# Side-chain chemistry at a nanobody interface with a Rhodococcus STAS domain protein

The site on this Rhodococcus STAS domain-containing protein posed a problem of mixed chemistry. Its loops placed acidic side chains beside a phenylalanine, while its helical surface offered arginines, an isoleucine and a leucine. A nanobody had to accommodate both charges as well as the nonpolar surface. All structures and binding effects described here, however plausible, were computed rather than measured.

Target sequence: MTQDSPASLATLLADPVDTPFDLRVSDGIVHVSGDIDLVTAPRLENTVRGAVTASTTVRLDLSGVEFFSSAGVTALENVLRDLPGGIEAVIAPSPRVMRTLTILGLDRSVPVVADAAELAPR

Starting nanobody: QVQLVETGGGLVQPGGSLKLSCAASGSTSSIVERGWYRQAPGKQRELVATMLSSGYTHSEDSVKGRFTISRDNAKNTVYLQMNSLKPEDTAVYYCNAYANLGGYKDYWGQGTQVTVSS

Structure prediction before any mutation:
Amino acid sequence: MTQDSPASLATLLADPVDTPFDLRVSDGIVHVSGDIDLVTAPRLENTVRGAVTASTTVRLDLSGVEFFSSAGVTALENVLRDLPGGIEAVIAPSPRVMRTLTILGLDRSVPVVADAAELAPR
Amino acid sequence: QVQLVETGGGLVQPGGSLKLSCAASGSTSSIVERGWYRQAPGKQRELVATMLSSGYTHSEDSVKGRFTISRDNAKNTVYLQMNSLKPEDTAVYYCNAYANLGGYKDYWGQGTQVTVSS
Repeated sequence: MTQDSPASLATLLADPVDTPFDLRVSDGIVHVSGDIDLVTAPRLENTVRGAVTASTTVRLDLSGVEFFSSAGVTALENVLRDLPGGIEAVIAPSPRVMRTLTILGLDRSVPVVADAAELAPR
Repeated sequence: QVQLVETGGGLVQPGGSLKLSCAASGSTSSIVERGWYRQAPGKQRELVATMLSSGYTHSEDSVKGRFTISRDNAKNTVYLQMNSLKPEDTAVYYCNAYANLGGYKDYWGQGTQVTVSS
């Protein structure tokens, strides 16, 4: 019973079932899932910076994020400081994530909306 | 698990003050945010004040300037100082903890009644 249908080696080395942080870039949108904490914030910063460099501007979709810490706000502020205008908007459908972003003032640096439909079509 | 116990509710005249307490026990190191919510008869439960994991605090516009959330880390307790109370503040007040115990979950106390008599 063991190894018969091993998922690919990548699958076997994948994170546990309560899947941590993941980033996917598609059509100028960086889709984030999992937690944004002290451990994952540098990865968020690097990925978003890379996406902005590749596409000039991006949107950040936080619909898959369950917890977004102040380290994440700092990471996004670093990108915005170094690449002004590079993040066009942040989509935060979770009321808890939206609250954290607005309490910490990210909305003073970039539009933060609860629904992608609030944004113009790209 | 996280257990939360609210105390300090009661009957108060308009303009008066109350201080609510919420002691947390159990897996308290897993708590990343604390908050106070309230639910008036016939209304939905609403956020009143929150304390982020960094210690930054926020009070909602309806109570800003009148209610302040604070904490005593040694006691694993958060407080809600409620000043200049109005009849519309009458509600059951619930404390909340957001914690990661094999997933992020909200934990709630059983609530404490605050009644501001007109």

Numbering ran sequentially along each chain, not by an antibody scheme. Each candidate carried one or two swaps in the binder and was compared with the working design, the best up to that point.

## CDR3 and the acidic loops

The Tyr104Phe variant showed much poorer predicted binding. In CDR3, Tyr104 had hydrogen-bonded to target Asp35 and rested against Asp35, Glu66 and Phe67. Phenylalanine kept the ring but lacked the hydroxyl, and no reliable binding pose emerged, suggesting that a donor for Asp35 mattered.

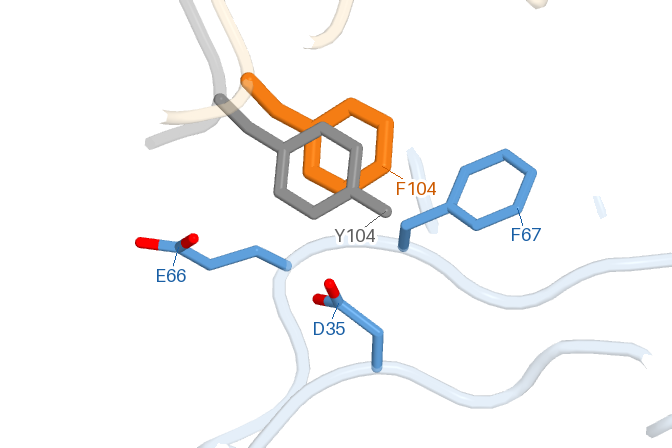
Tyr104Phe beside target Asp35, Glu66 and Phe67, with the old side chain gray, the new one orange and target residues blue. Here and below, any dashes link polar atoms that lie close in one sampled model; the text follows the consensus of the predictions, so the two can differ.

Following Ser54Asp and Tyr104Ser, predicted affinity decreased sharply. Ser54 in CDR2 had only grazed target Ser70. Serine at 104 retained a hydroxyl but was probably too short to replace tyrosine's contacts. The pose was uncertain, and the two effects could not be separated.

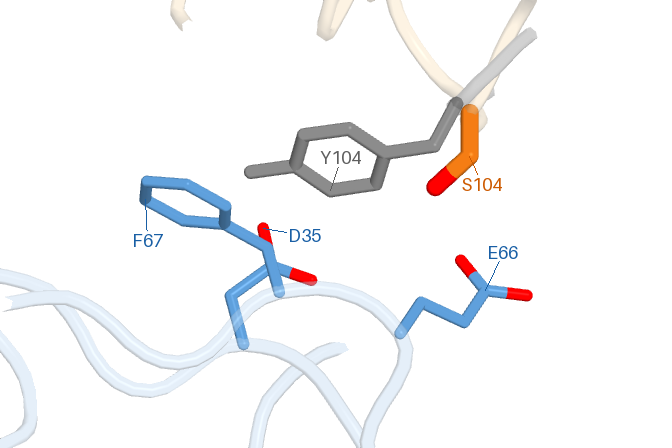
Tyr104Ser, overlaid on the earlier pose, with target Asp35, Glu66 and Phe67.

Tyr98Glu was examined next, and modelled binding was greatly diminished. This CDR3 tyrosine had lain against target Arg96 and hydrogen-bonded to the Glu66 backbone. Glutamate might have paired with the arginine, but it removed the ring and brought negative charge near Glu66. No dependable complex was obtained.

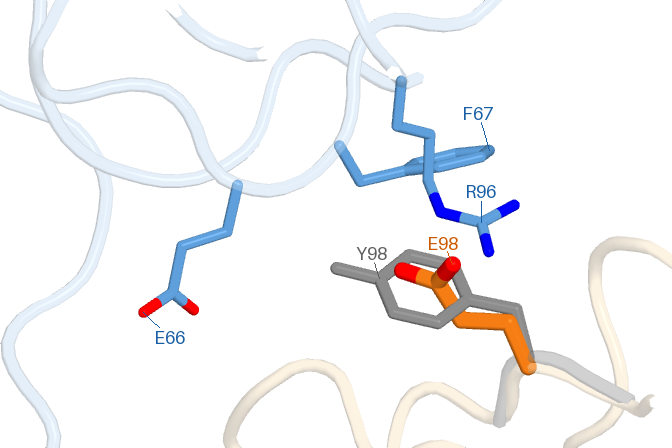
Tyr98Glu, overlaid on the earlier pose, with target Glu66, Phe67 and Arg96.

## The helical face

The Tyr56Arg variant, modelled with the target, was seemingly a far weaker binder. Tyr56 in CDR2 had covered target Ile103 and Leu104. A charged side chain was presumably ill suited to this nonpolar patch, and the binder could not be placed with confidence.

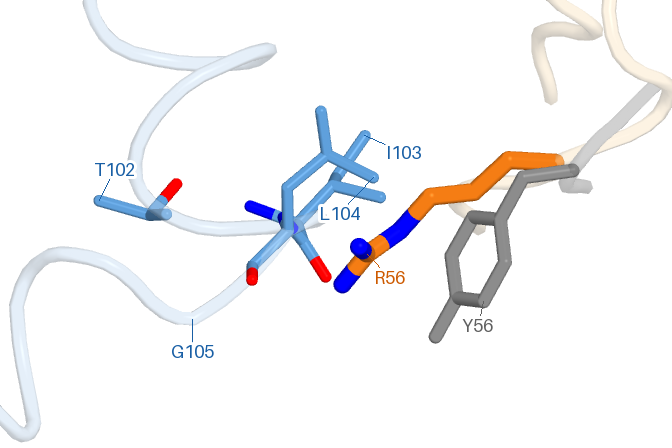
Tyr56Arg, overlaid on the earlier pose, with target Thr102, Ile103, Leu104 and Gly105.

Once Tyr56Met and Asp106Glu were in the sequence, expected affinity was much lower. Methionine offered a flexible nonpolar chain to target Ile103 and Leu104, while glutamate lengthened the CDR3 acid that had formed a salt bridge with Arg96. Both swaps preserved some chemistry, yet no clear pose resulted, and either could have been responsible.

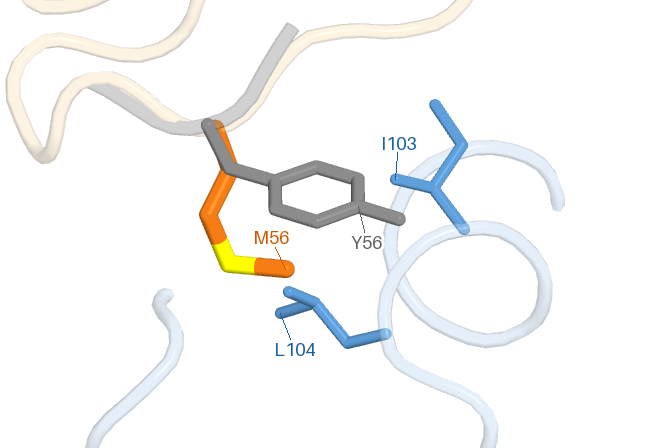
Tyr56Met, overlaid on the earlier pose, with target Ile103 and Leu104.

Introduced together, Tyr98Phe and Tyr104Leu severely impaired predicted binding. The pair removed the hydroxyls that had bonded to the target's Glu66 backbone and Asp35, along with the ring at 104, and left the pose unresolved. The earlier phenylalanine result suggested that the change at 104 could have sufficed.

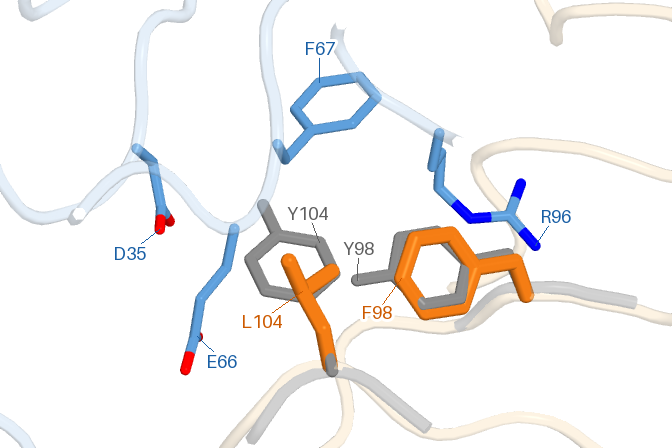
Tyr104Leu and Tyr98Phe, overlaid on the earlier pose, with target Asp35, Glu66, Phe67 and Arg96.

The Asp106Lys variant showed far poorer computed binding. Lysine reversed the charge of a salt-bridge partner of target Arg96, probably turning attraction into repulsion. No credible pose was found.

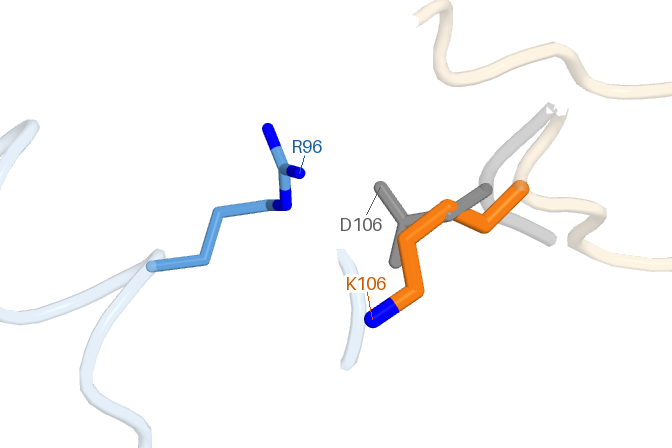
Asp106Lys, overlaid on the earlier pose, with target Arg96.

Following Tyr56Val and Tyr98Phe, predicted affinity increased. Val56 kept contact with target Leu104 but no longer reached Ile103. Phe98 still lay against Arg96, without the hydrogen bond to the Glu66 backbone, which was therefore apparently dispensable. These contacts did not explain the gain, and neither swap could be credited alone. Both entered the working design.

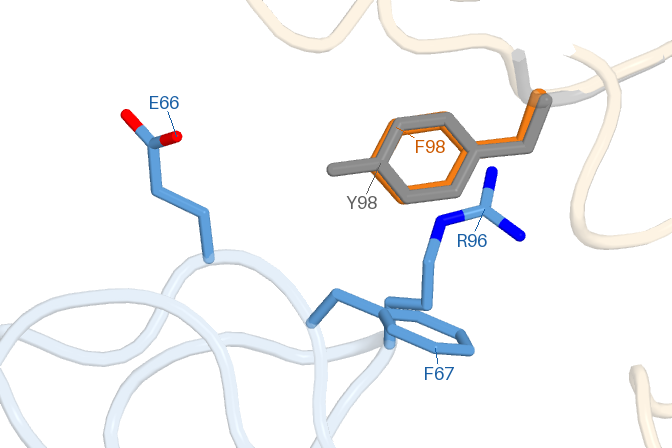
Tyr98Phe with target Glu66, Phe67 and Arg96.

The next candidate combined Val32Met and Phe98Glu, and modelled binding was strongly diminished. Val32 in CDR1 had sat against target Phe67, where methionine may have been too long, and glutamate removed the ring beside Arg96. The uncertain pose did not distinguish these possibilities.

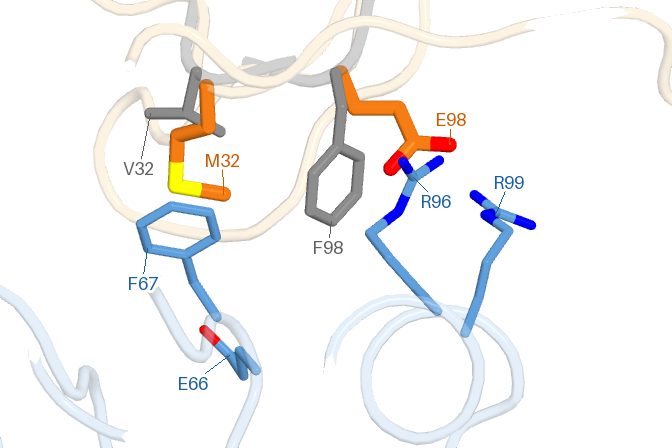
Phe98Glu and Val32Met, overlaid on the earlier pose, with target Glu66, Phe67, Arg96 and Arg99.

Modelled with Phe98Glu alone, the nanobody was seemingly a much weaker binder. Losing the ring against target Arg96 again coincided with an unreliable pose. This swap was enough to account for the preceding result, leaving the effect of Val32Met unknown.

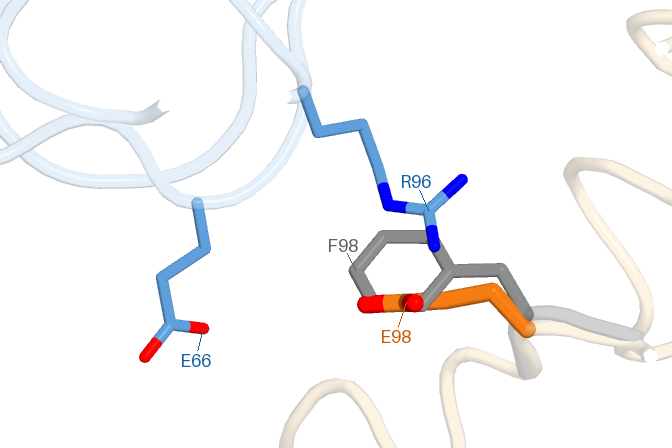
Phe98Glu, overlaid on the earlier pose, with target Glu66 and Arg96.

With Phe98Leu and Asn100Ser in place, expected affinity was far lower. Leucine was nonpolar but lacked the flat face that phenylalanine had presented to target Arg96, while Asn100 in CDR3 had only brushed Asp35. Ring loss seemed the likelier cause, although the swaps were not separated and no firm pose emerged.

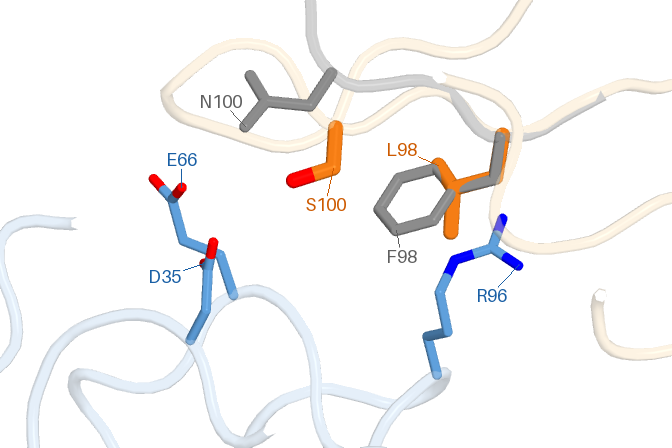
Phe98Leu and Asn100Ser, overlaid on the earlier pose, with target Asp35, Glu66 and Arg96.

## The surfaces flanking Phe67

When introduced into CDR2, Ser53Glu improved predicted binding. Serine had made only marginal contact with target Phe67 and Ser69. The longer glutamate settled against both and hydrogen-bonded to the backbone and side chain of Ser70. Its reach and its accepting oxygens plausibly explained the gain, and it joined the working design.

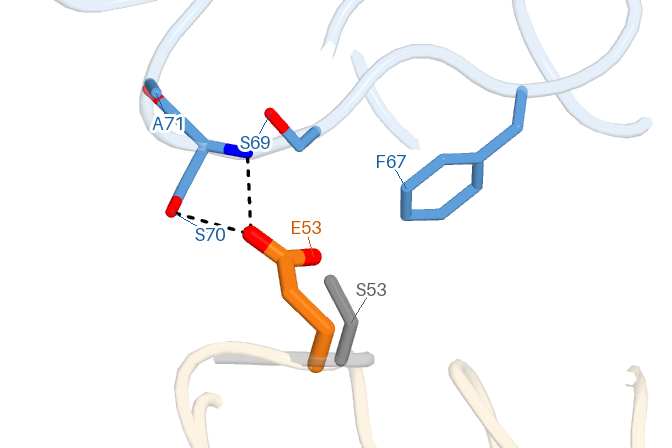
Ser53Glu with target Phe67, Ser69, Ser70 and Ala71.

The Thr50Ser variant showed much poorer modelled binding. Thr50 in CDR2 had lightly touched target Arg99 and Ile103, whereas serine grazed only Arg99. The pose shifted, separating binder Glu33 and Glu53 from Phe67, and binder Leu52 from Ile103. The threonine methyl may thus have helped seat the binder despite making little direct contact.

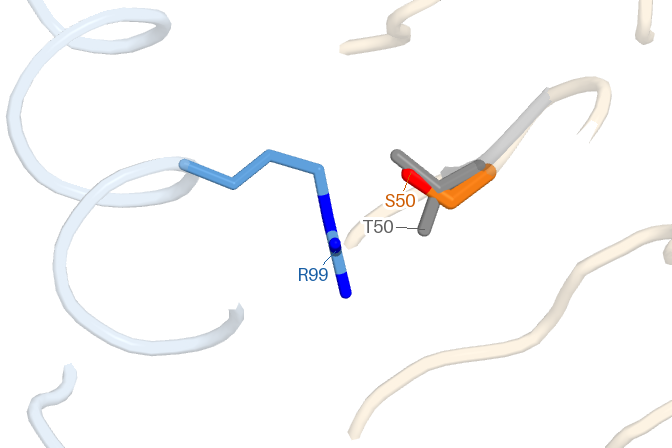
Thr50Ser near target Arg99, with the previous binder overlaid on the new pose.

Following Tyr104Trp, computed affinity increased. In the working design, Tyr104 still contacted target Asp35, Glu66 and Phe67 but no longer hydrogen-bonded to Asp35. Tryptophan kept all three contacts and restored that bond, although binder Glu33 lost its contact with Phe67. The indole combined a broad ring with a donor, a pairing that phenylalanine, serine and leucine had all lacked. The swap was carried forward.

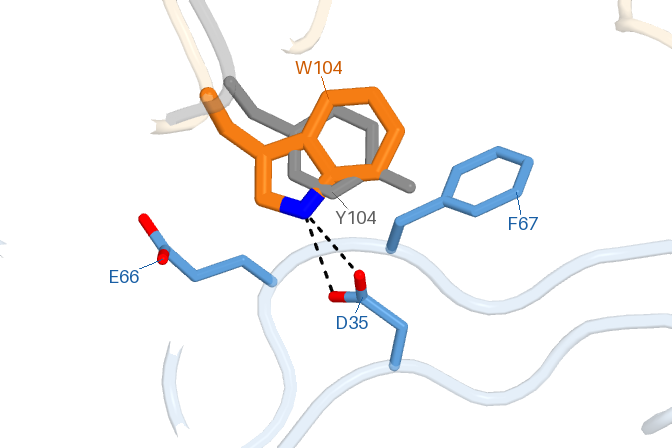
Tyr104Trp with target Asp35, Glu66 and Phe67.

Phe98Gln was then examined, and predicted binding was greatly diminished. Glutamine replaced the ring against target Arg96 with a neutral amide and gave no trustworthy pose. This suggested that the glutamate variants had suffered from loss of the ring and not simply from their charge.

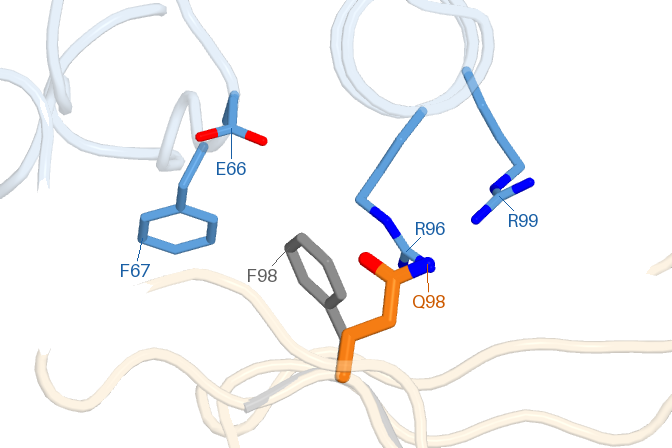
Phe98Gln, overlaid on the earlier pose, with target Glu66, Phe67, Arg96 and Arg99.

The His58Leu variant, modelled in the complex, was seemingly a far weaker binder. His58 in CDR2 had contacted target Ile103. Leucine reached both Ile103 and Arg99, and binder Glu33 gained a salt bridge with Arg99. However, Glu53 lost its packing against Phe67 and Ser69 and its bond to the Ser70 backbone, which probably outweighed those additions.

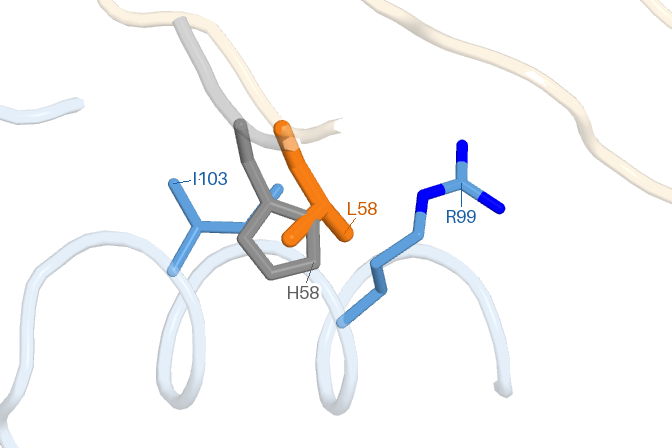
His58Leu with target Arg99 and Ile103.

## The interface as a whole

The best design carried Ser53Glu, Tyr56Val, Tyr98Phe and Tyr104Trp. Its predicted binding was far better than that of the starting nanobody, and its interface was modelled with confidence.

Final nanobody: QVQLVETGGGLVQPGGSLKLSCAASGSTSSIVERGWYRQAPGKQRELVATMLESGVTHSEDSVKGRFTISRDNAKNTVYLQMNSLKPEDTAVYYCNAFANLGGWKDYWGQGTQVTVSS

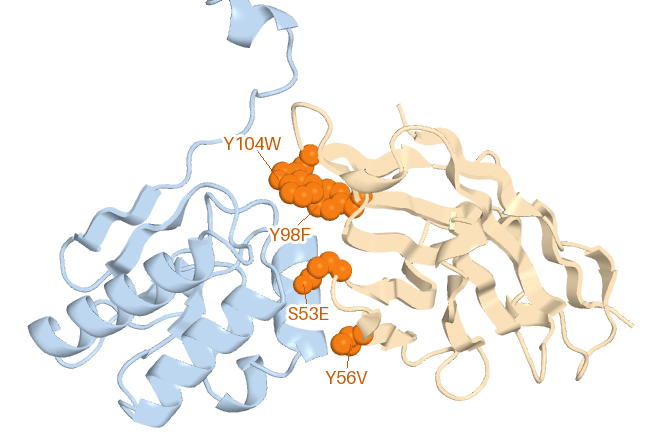
The final complex, with the target pale blue, the binder pale orange and side chains differing from the start shown as orange spheres.

The predictions favored two aromatic residues in CDR3. Binder position 104 suited a large ring able to donate a hydrogen bond to target Asp35 while covering Glu66 and Phe67, with tryptophan the best tried. Position 98 suited a ring against target Arg96, with no need for a hydroxyl. Binder Asp106 and Glu33 formed salt bridges with that arginine, and binder Asn100 and the Gly103 backbone hydrogen-bonded to target Asp18.

In CDR2, the models favored glutamate at 53 to reach target Ser70, with threonine retained at 50 and histidine at 58. Binder Leu52, Val56 and His58 together covered the target's Ile103 and Leu104, while binder Val32 met Phe67 and framework Leu47 met Arg99.

The predictions argued against nonaromatic residues at binder position 98, loss of the ring or donor at 104, and positive charge at 56 or 106. They also disfavored trimming Thr50, or adding contacts at the expense of those made by Glu53.